# Recognition of a DUF6950 domain by a helical minibinder

Target sequence: MNYINILEKYNFQELEYGKNDCNIQFLECFEPNIYKEILGRYKTELGGARKAKQLCGYMSIKELVLDNPNIYKPIDVNFVRYGDFFVNNHHIAICLGDKTFAYVDGHFRVVDTKIFTDDVKFKPYRKDI

Starting binder sequence: NPNVFENNPGEVREKYAEWVRRVKAGEASPEVRAAFEEFLRTYGFWEAGLPIDQEKANRKFERVRRLFEEQ

Predicted structure:
């Protein structure tokens, strides 16, 4: 999967719930059927949680990931690689190798992956293909 | 078939700097600004060392250059 090609359009963009937020980015990369159903269907964080619950039964990506351990495997931080992703209570960051795509200082952009591998609040996962 | 990002990265960086200055100075029509913003998303990944689609990137670069010349 070419996550770089998918994520390019979000680079340097400000957060816009329902169109360009870390949930939308995750869904386009990893759950395209849910992405197609939810894109443009909310404008606030709370609205997003409500819409997601209505459409797929989960209020957040964290809930989706944790409830599906056969699909989304926890990864040892020392073995994180391209296509893995980091989750904390509020955000998702998508690993592109030495760089990770994340919401930083009001915009989505690439930053050093080490920022996330050093942060115990972010837990890494891999979608089992 | 020209691949300006690989063959002439100095030109890409020089044009980026020129275009940033001109957009900030209000010297870009809405169409030119939109094309530049699309190019900027690719430029940012390229500057970060990520592999980009070279053919698409070249088309975005050439479109920005053409639109600035035509306005």
């Amino acid at each position: 999967m070419n996550y770089i090609n998918i994520l390019e359009k979000y680079n340097f963009q400000e957060l816009e719930y329902g169109k360009n937020d870390c949930n939308i980015q995750f869904l386009e990369c990893f759950e395209p059927n849910i992405y197609k159903e939810i894109l443009g269907r909310y404008k606030t964080e709370l609205g997003g949680a409500r819409k997601a619950k209505q459409l797929c039964g989960y209020m957040s990506i964290k809930e989706l990931v944790l409830d599906n351990p056969n699909i989304y495997k926890p990864i040892d931080v020392n073995f994180v690689r391209y296509g893995d992703f980091f989750v904390n209570n509020h955000h998702i960051a998508i690993c592109l190798g030495d760089k990770t795509f994340a919401y930083v200082d009001g915009h989505f952009r690439v930053v050093d992956t080490k920022i996330f591998t050093d942060d115990v609040k972010f837990k890494p996962y891999r979608k089992d293909i | 078939n020209p691949n300006v990002f690989e063959n002439n990265p100095g030109e890409v960086r020089e044009k980026y700097a020129e275009w940033v200055r001109r957009v900030k100075a209000g010297e870009a029509s809405p169409e030119v600004r939109a094309a530049f913003e699309e190019f900027l998303r690719t430029y940012g990944f390229w500057e970060a060392g990520l592999p980009i689609d070279q053919e698409k990137a070249n088309r975005k670069f050439e479109r920005v250059r053409r639109l600035f010349e035509e306005q």

The target is a DUF6950 domain-containing protein from an unclassified Caudoviricetes virus, and the binder is a 71-residue miniprotein. On the target, the site comprises helical residues I4, N5, L7, E8 and K9, loop residues N11, F12, Q13 and L96, and strand residues K99, F101 and V110. The binder approaches it with its second helix, the following loop and its third helix.

All structures and effects on binding described here are computed predictions, not measurements. Each step modifies the baseline, the best design up to that point, and is compared with it.

## Step 1: F45L and L50H

According to the structural model, F45L and L50H together greatly decrease binding. In the baseline, F45 on the binder's second helix lies against target I4, L7, E8, N11, F101 and V110, while L50 in the following loop meets target I4, L96 and K99. The variant cannot be placed reliably. A smaller side chain at one position and a more polar one at the other plausibly weaken this largely hydrophobic contact, but their effects cannot be separated. Neither is kept.

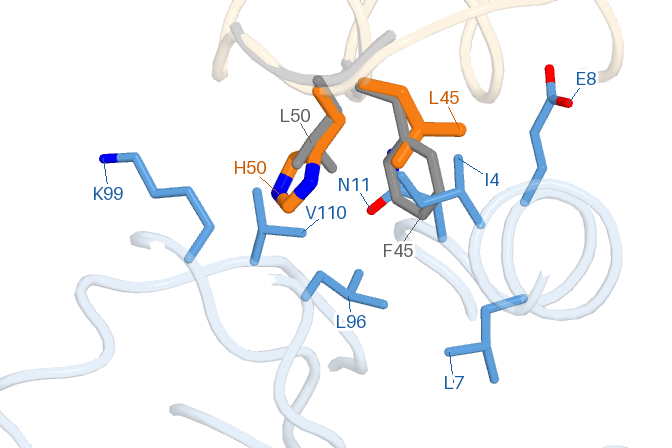
F45L and L50H, laid onto the earlier pose near target I4, L7, L96 and V110, with old side chains in gray, new ones in orange and target residues in blue. The close-ups each come from a single predicted structure, whose polar contacts are dashed; a bond that most other predictions lack is treated as absent in the text.

## Step 2: R41Q and K60L

The variant with R41Q and K60L is predicted to bind far more weakly than the baseline. R41, on the second helix, rests against target E8, K9 and N11 and makes a backbone hydrogen bond to N11. K60, on the third, forms a salt bridge with target E8. The pair removes two positive charges near this glutamate, and no dependable pose remains. Either replacement could be responsible, and both are dropped.

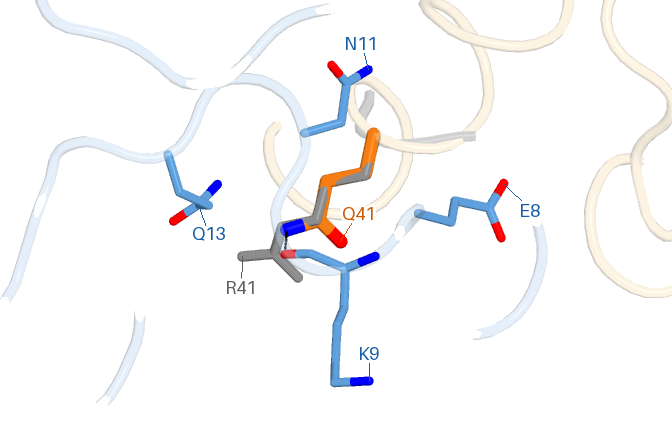
R41Q beside target E8, K9, N11 and Q13.

## Step 3: R41K

For R41K, the prediction is improved binding. Lysine preserves the positive charge, the packing against target E8 and K9, and the backbone hydrogen bond to N11. It no longer packs against N11 in this model, but it reaches Q13 and adds a hydrogen bond to the backbone of K9. Its compact ammonium group may fit the end of the target helix better than arginine's broad guanidinium. R41K enters the baseline.

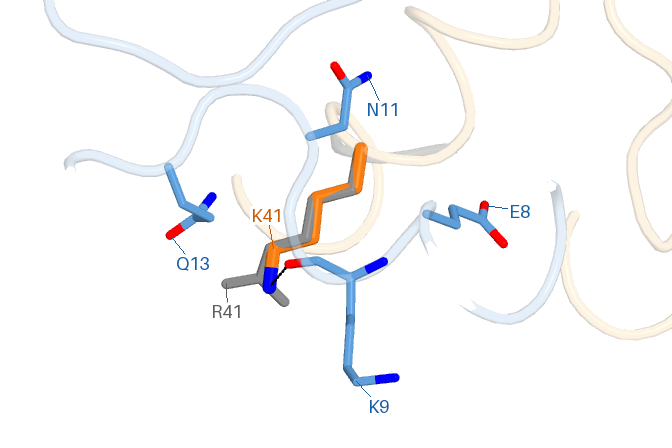
R41K with target E8, K9, N11 and Q13.

## Step 4: F45I

The binder bearing F45I is expected to hold the target much less well than the baseline. The phenylalanine ring spans a patch running from target I4 and L7 to F101 and V110, and with isoleucine the model finds no convincing arrangement. Isoleucine is hydrophobic too, but shorter and branched close to the backbone, which suggests that shape matters here. F45 stays.

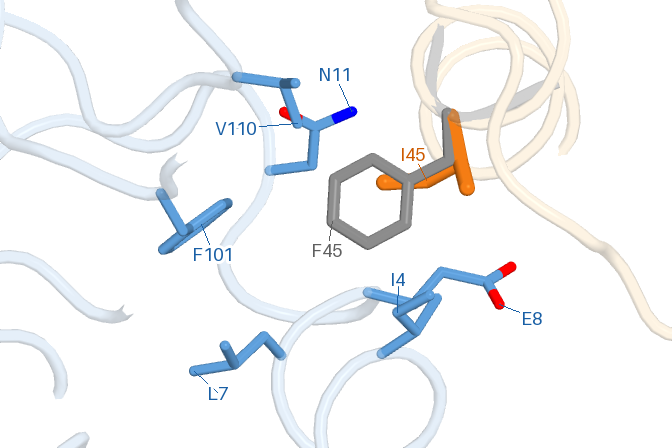
F45I among target I4, L7, F101 and V110.

## Step 5: F45L

Carrying F45L alone, the binder is severely impaired in predicted binding. Leucine still touches target E8 and N11, but loses I4, L7, F101 and V110, all the hydrophobic partners of the ring. It appears too small to bridge the target's helix and strands. This replacement could by itself account for a loss like that in step 1, so the effect of L50H remains unknown. The baseline is unchanged.

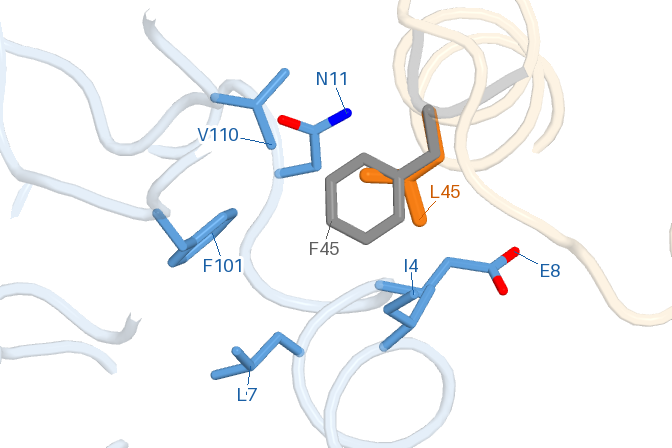
F45L with target E8, N11, F101 and V110.

## Step 6: K56R

In the model, K56R increases binding. K56, on the binder's third helix, only grazes target N5 and E8, whereas arginine forms a hydrogen bond to N5 and a salt bridge with E8. Its longer reach and multiple hydrogen-bond donors probably let it serve both partners at once. The exchange that is unfavored at position 41, lysine to arginine, is thus favored here. K56R is carried forward.

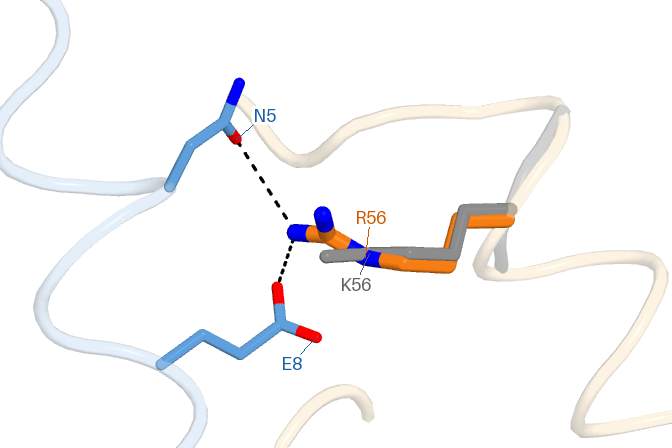
K56R facing target N5 and E8.

## Step 7: E69A

The E69A variant and the baseline are predicted to bind about equally. Position 69 lies near the end of the third helix, and neither glutamate nor alanine there makes a lasting contact with the target. Elsewhere, binder K41 loses the packing against target N11 that it shows in the current baseline, at no evident cost. The replacement is not adopted at this step.

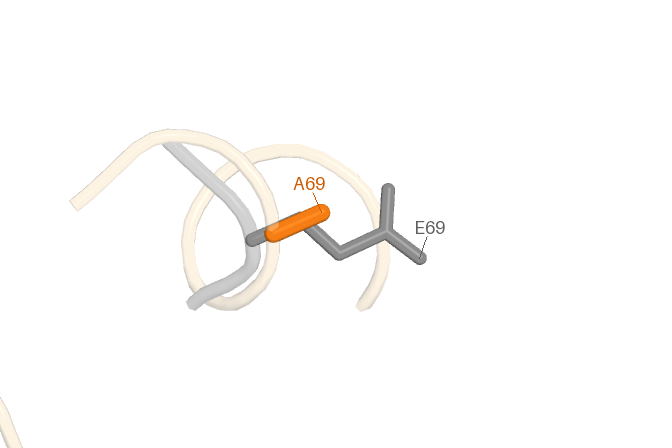
E69A, with no target residue close enough to be drawn.

## Step 8: K41R and A48Q

The computed result of K41R with A48Q is much poorer binding. Arginine at 41 keeps contact with target K9, N11 and Q13, but gives up the packing on E8 and the hydrogen bond to the K9 backbone. At the end of the second helix, A48 only skims target K99 and V110, while glutamine hydrogen-bonds to the former and rests on the latter.

New contacts therefore do not guarantee a better design. Step 3 suggests that returning to arginine contributes to the loss, but the part played by A48Q is unresolved. Both are discarded.

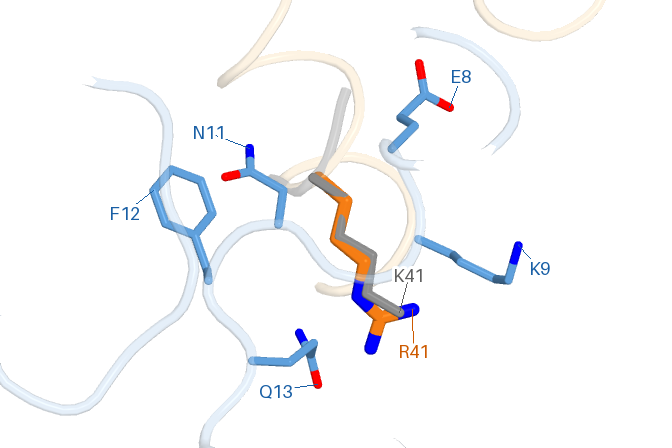
K41R near target E8, K9, N11 and Q13.

## Step 9: V4L

The binder bearing V4L is modelled to bind about as well as the baseline. This position is in a loop near the binder's N-terminus, where neither side chain consistently reaches the target. A slightly larger hydrophobic group seems to have nothing to gain there, and V4 is retained.

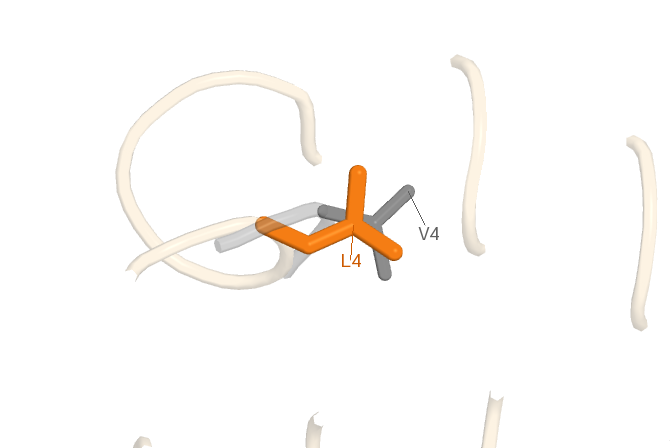
V4L, with no target residue near enough to be shown.

## Step 10: K41E

With K41E, predicted binding is greatly impaired, and the binder's placement becomes uncertain. The baseline lysine lies along target E8 and donates a hydrogen bond to the K9 backbone. Glutamate cannot donate that bond, and it brings negative charge toward E8 and the carbonyls at the end of the helix, where repulsion is likely. K41 stays.

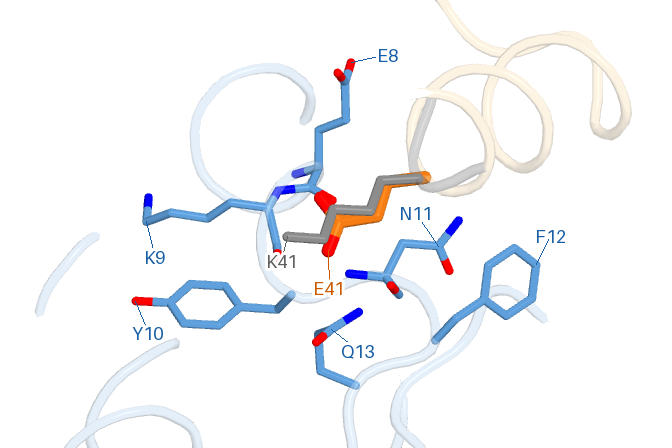
K41E laid onto the earlier pose, near target E8, K9, N11 and Q13.

## Step 11: L40T and E69A

According to the model, L40T together with E69A increases binding. L40, on the second helix, now only brushes target N11 and F12, whereas threonine settles against F12. Position 69 remains away from the target. Since E69A alone makes little difference to this same baseline in step 7, L40T is the likelier source of the gain. Its short, branched side chain may sit more snugly against the ring. Both replacements join the baseline.

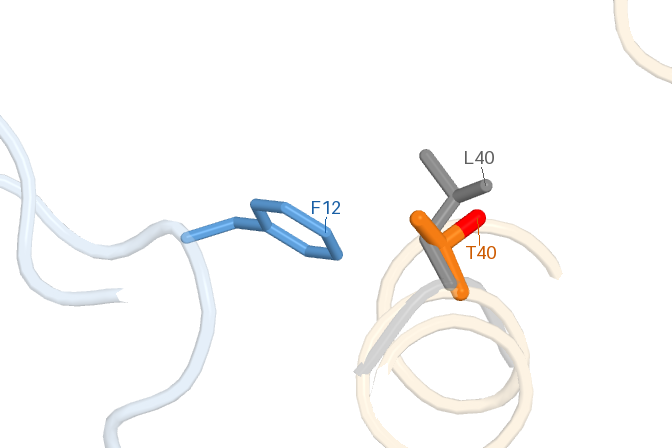
L40T beside target F12.

## Step 12: R56A

Against the new baseline, the R56A variant is predicted to bind far more weakly. Alanine makes no sustained contact, so the hydrogen bond to target N5 and the salt bridge with E8 both disappear. Binder K41 also loses its packing on target N11, though step 7 suggests that this matters little. The missing polar bonds are the more probable cause, and R56 is kept.

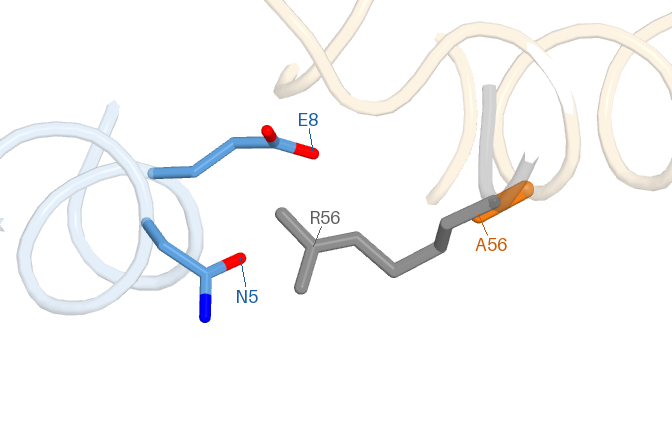
R56A opposite target N5 and E8.

## Step 13: R56N

For R56N, the model indicates poorer binding. Asparagine can form hydrogen bonds, but it is short and uncharged. It makes only a glancing contact with target E8 and reproduces neither of arginine's bonds, while binder K41 again loses its packing on target N11. The penalty is milder than with alanine, perhaps because of that remaining polar contact. Arginine stays.

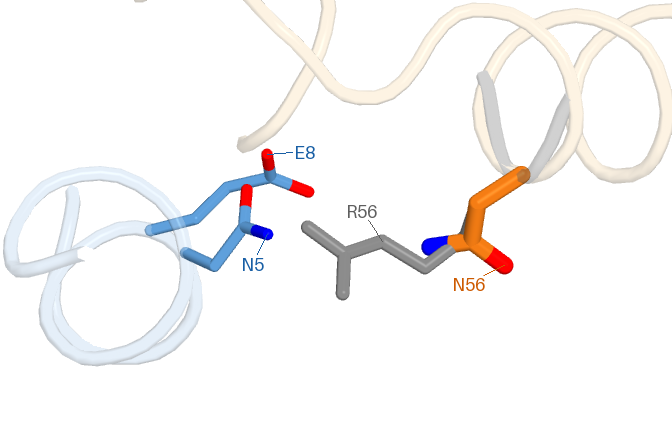
R56N with target N5 and E8.

## Step 14: K41M and F45E

The binder bearing K41M and F45E is expected to bind much worse than the baseline, and it adopts no trustworthy pose. Methionine resembles lysine in length but lacks the amine that bonds to the target K9 backbone. Glutamate at 45 would put a negative charge against target I4, L7 and F101, and close to E8. Either change could be damaging, and neither is retained.

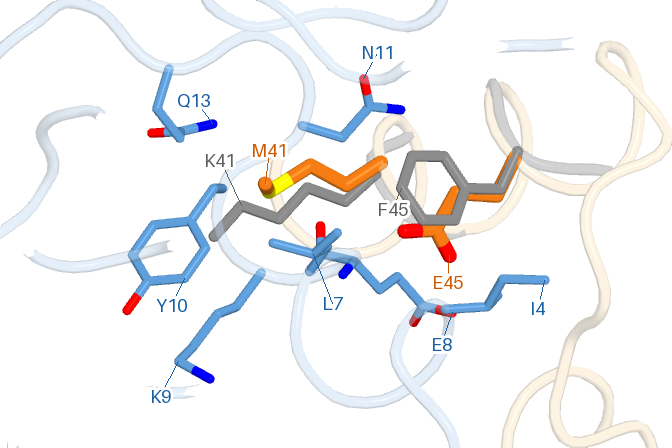
K41M and F45E laid onto the earlier pose, near target I4, L7, E8, K9 and N11.

## Step 15: K41Y and L50Y

Carrying K41Y and L50Y, the binder is heavily impaired in computed binding. The first exchanges a flexible cation for a rigid ring beside target E8, K9 and Q13. The second enlarges the loop residue that rests on target I4 and L96. Crowding or lost charge might be responsible, but without a reliable pose the contacts cannot decide the matter. The baseline stands.

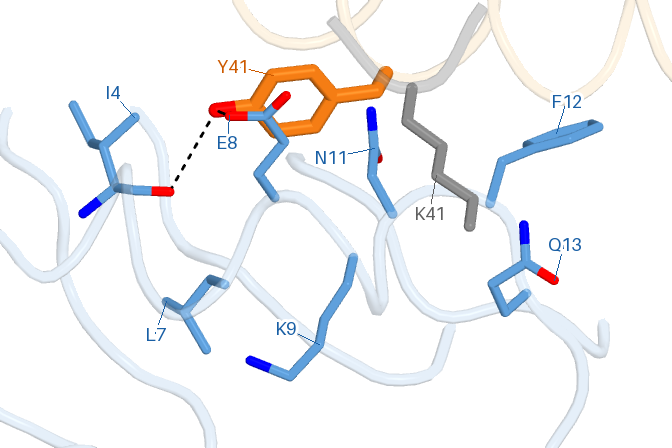
K41Y near target E8, K9, N11 and Q13.

## Step 16: K41L

The model predicts that K41L greatly decreases binding, and it cannot position the variant with confidence. Leucine offers hydrocarbon surface, as the stem of lysine does, but no charge and no side-chain donor for the target K9 backbone. Together with the arginine and glutamate results, this suggests that the position favors a positive charge in a particular geometry. K41 is retained.

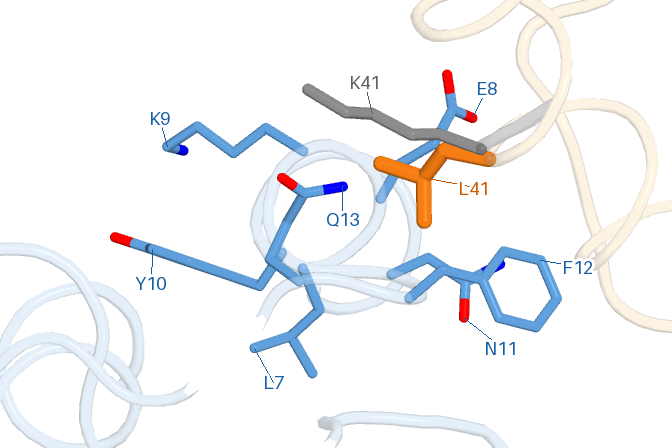
K41L laid onto the earlier pose, beside target E8, K9, N11 and Q13.

## Step 17: F45K

The F45K variant is predicted to bind far more weakly than the baseline, with no well-defined complex. Although target E8 is nearby, much of the surface under F45 is nonpolar. A narrow, charged lysine would cover it poorly and be costly to bury. As with isoleucine and leucine, the broad ring seems to be what is missing, and F45 stays.

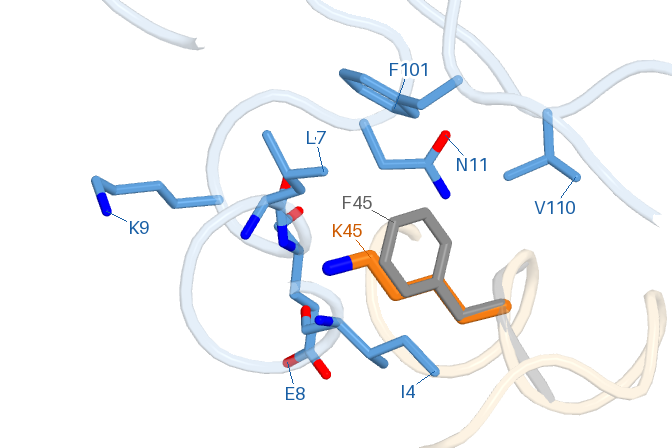
F45K laid onto the earlier pose, among target I4, L7, E8, F101 and V110.

## Step 18: R56F

For R56F, the computed outcome is much poorer binding. Phenylalanine is large, but it cannot replace arginine's bonds to target N5 and E8, and it finds no stable contact of its own. Binder K41 again loses its packing on target N11. Bulk apparently cannot substitute for charge and hydrogen bonding at this polar spot, so R56 remains.

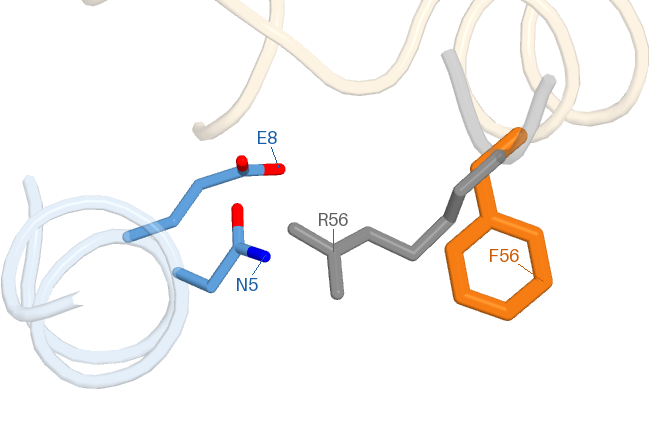
R56F opposite target N5 and E8.

## Step 19: T40A

The binder bearing T40A is expected to hold the target less well than the baseline. Alanine only skirts target N11 and F12, losing threonine's packing on the ring, and neighboring binder K41 loses its hydrogen bond to the target K9 backbone. Since the larger leucine also makes only light contact in step 11, an intermediate size may fit best and help keep K41 in place. T40 is kept.

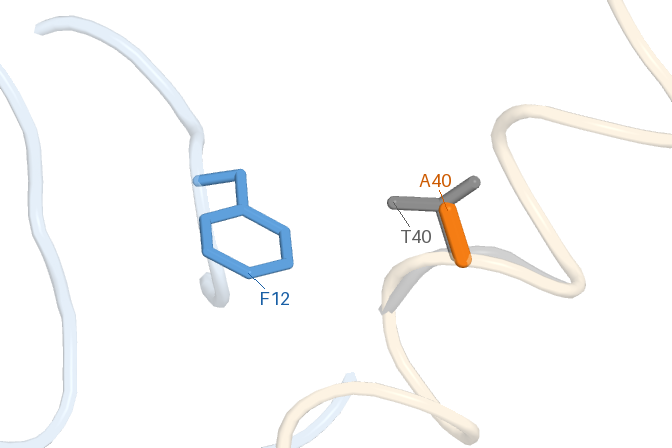
T40A beside target F12.

## What the target asks of a binder

The best design is the one from step 11, which carries L40T, R41K, K56R and E69A. It has a confidently modelled interface and is predicted to bind far better than the starting design.

Final binder sequence: NPNVFENNPGEVREKYAEWVRRVKAGEASPEVRAAFEEFTKTYGFWEAGLPIDQERANRKFERVRRLFAEQ

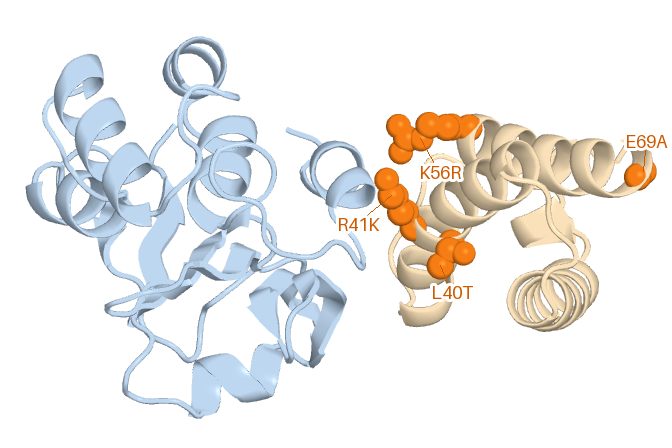
The final complex, with the target in pale blue, the binder in pale orange and the side chains that differ from the start as orange spheres.

The predictions favor a hydrophobic anchor flanked by well-placed positive charges. The anchor is phenylalanine at binder position 45, covering target I4, L7, F101 and V110. Lysine is preferred at 41, where it bonds to the target K9 backbone, and arginine at 56, where it engages target N5 and E8. Threonine at 40 fits against target F12.

Binder T42 and K60 add a hydrogen bond and a salt bridge to target E8. Binder L50 and P51 extend the packing on target I4, with L50 also reaching L96. The individual importance of these supporting residues is untested.

The predictions argue against aliphatic or charged side chains at 45, acidic or nonpolar ones at 41, uncharged ones at 56, and trimming 40 to alanine. The replacements tried alone away from the interface, at binder positions 4 and 69, make little predicted difference.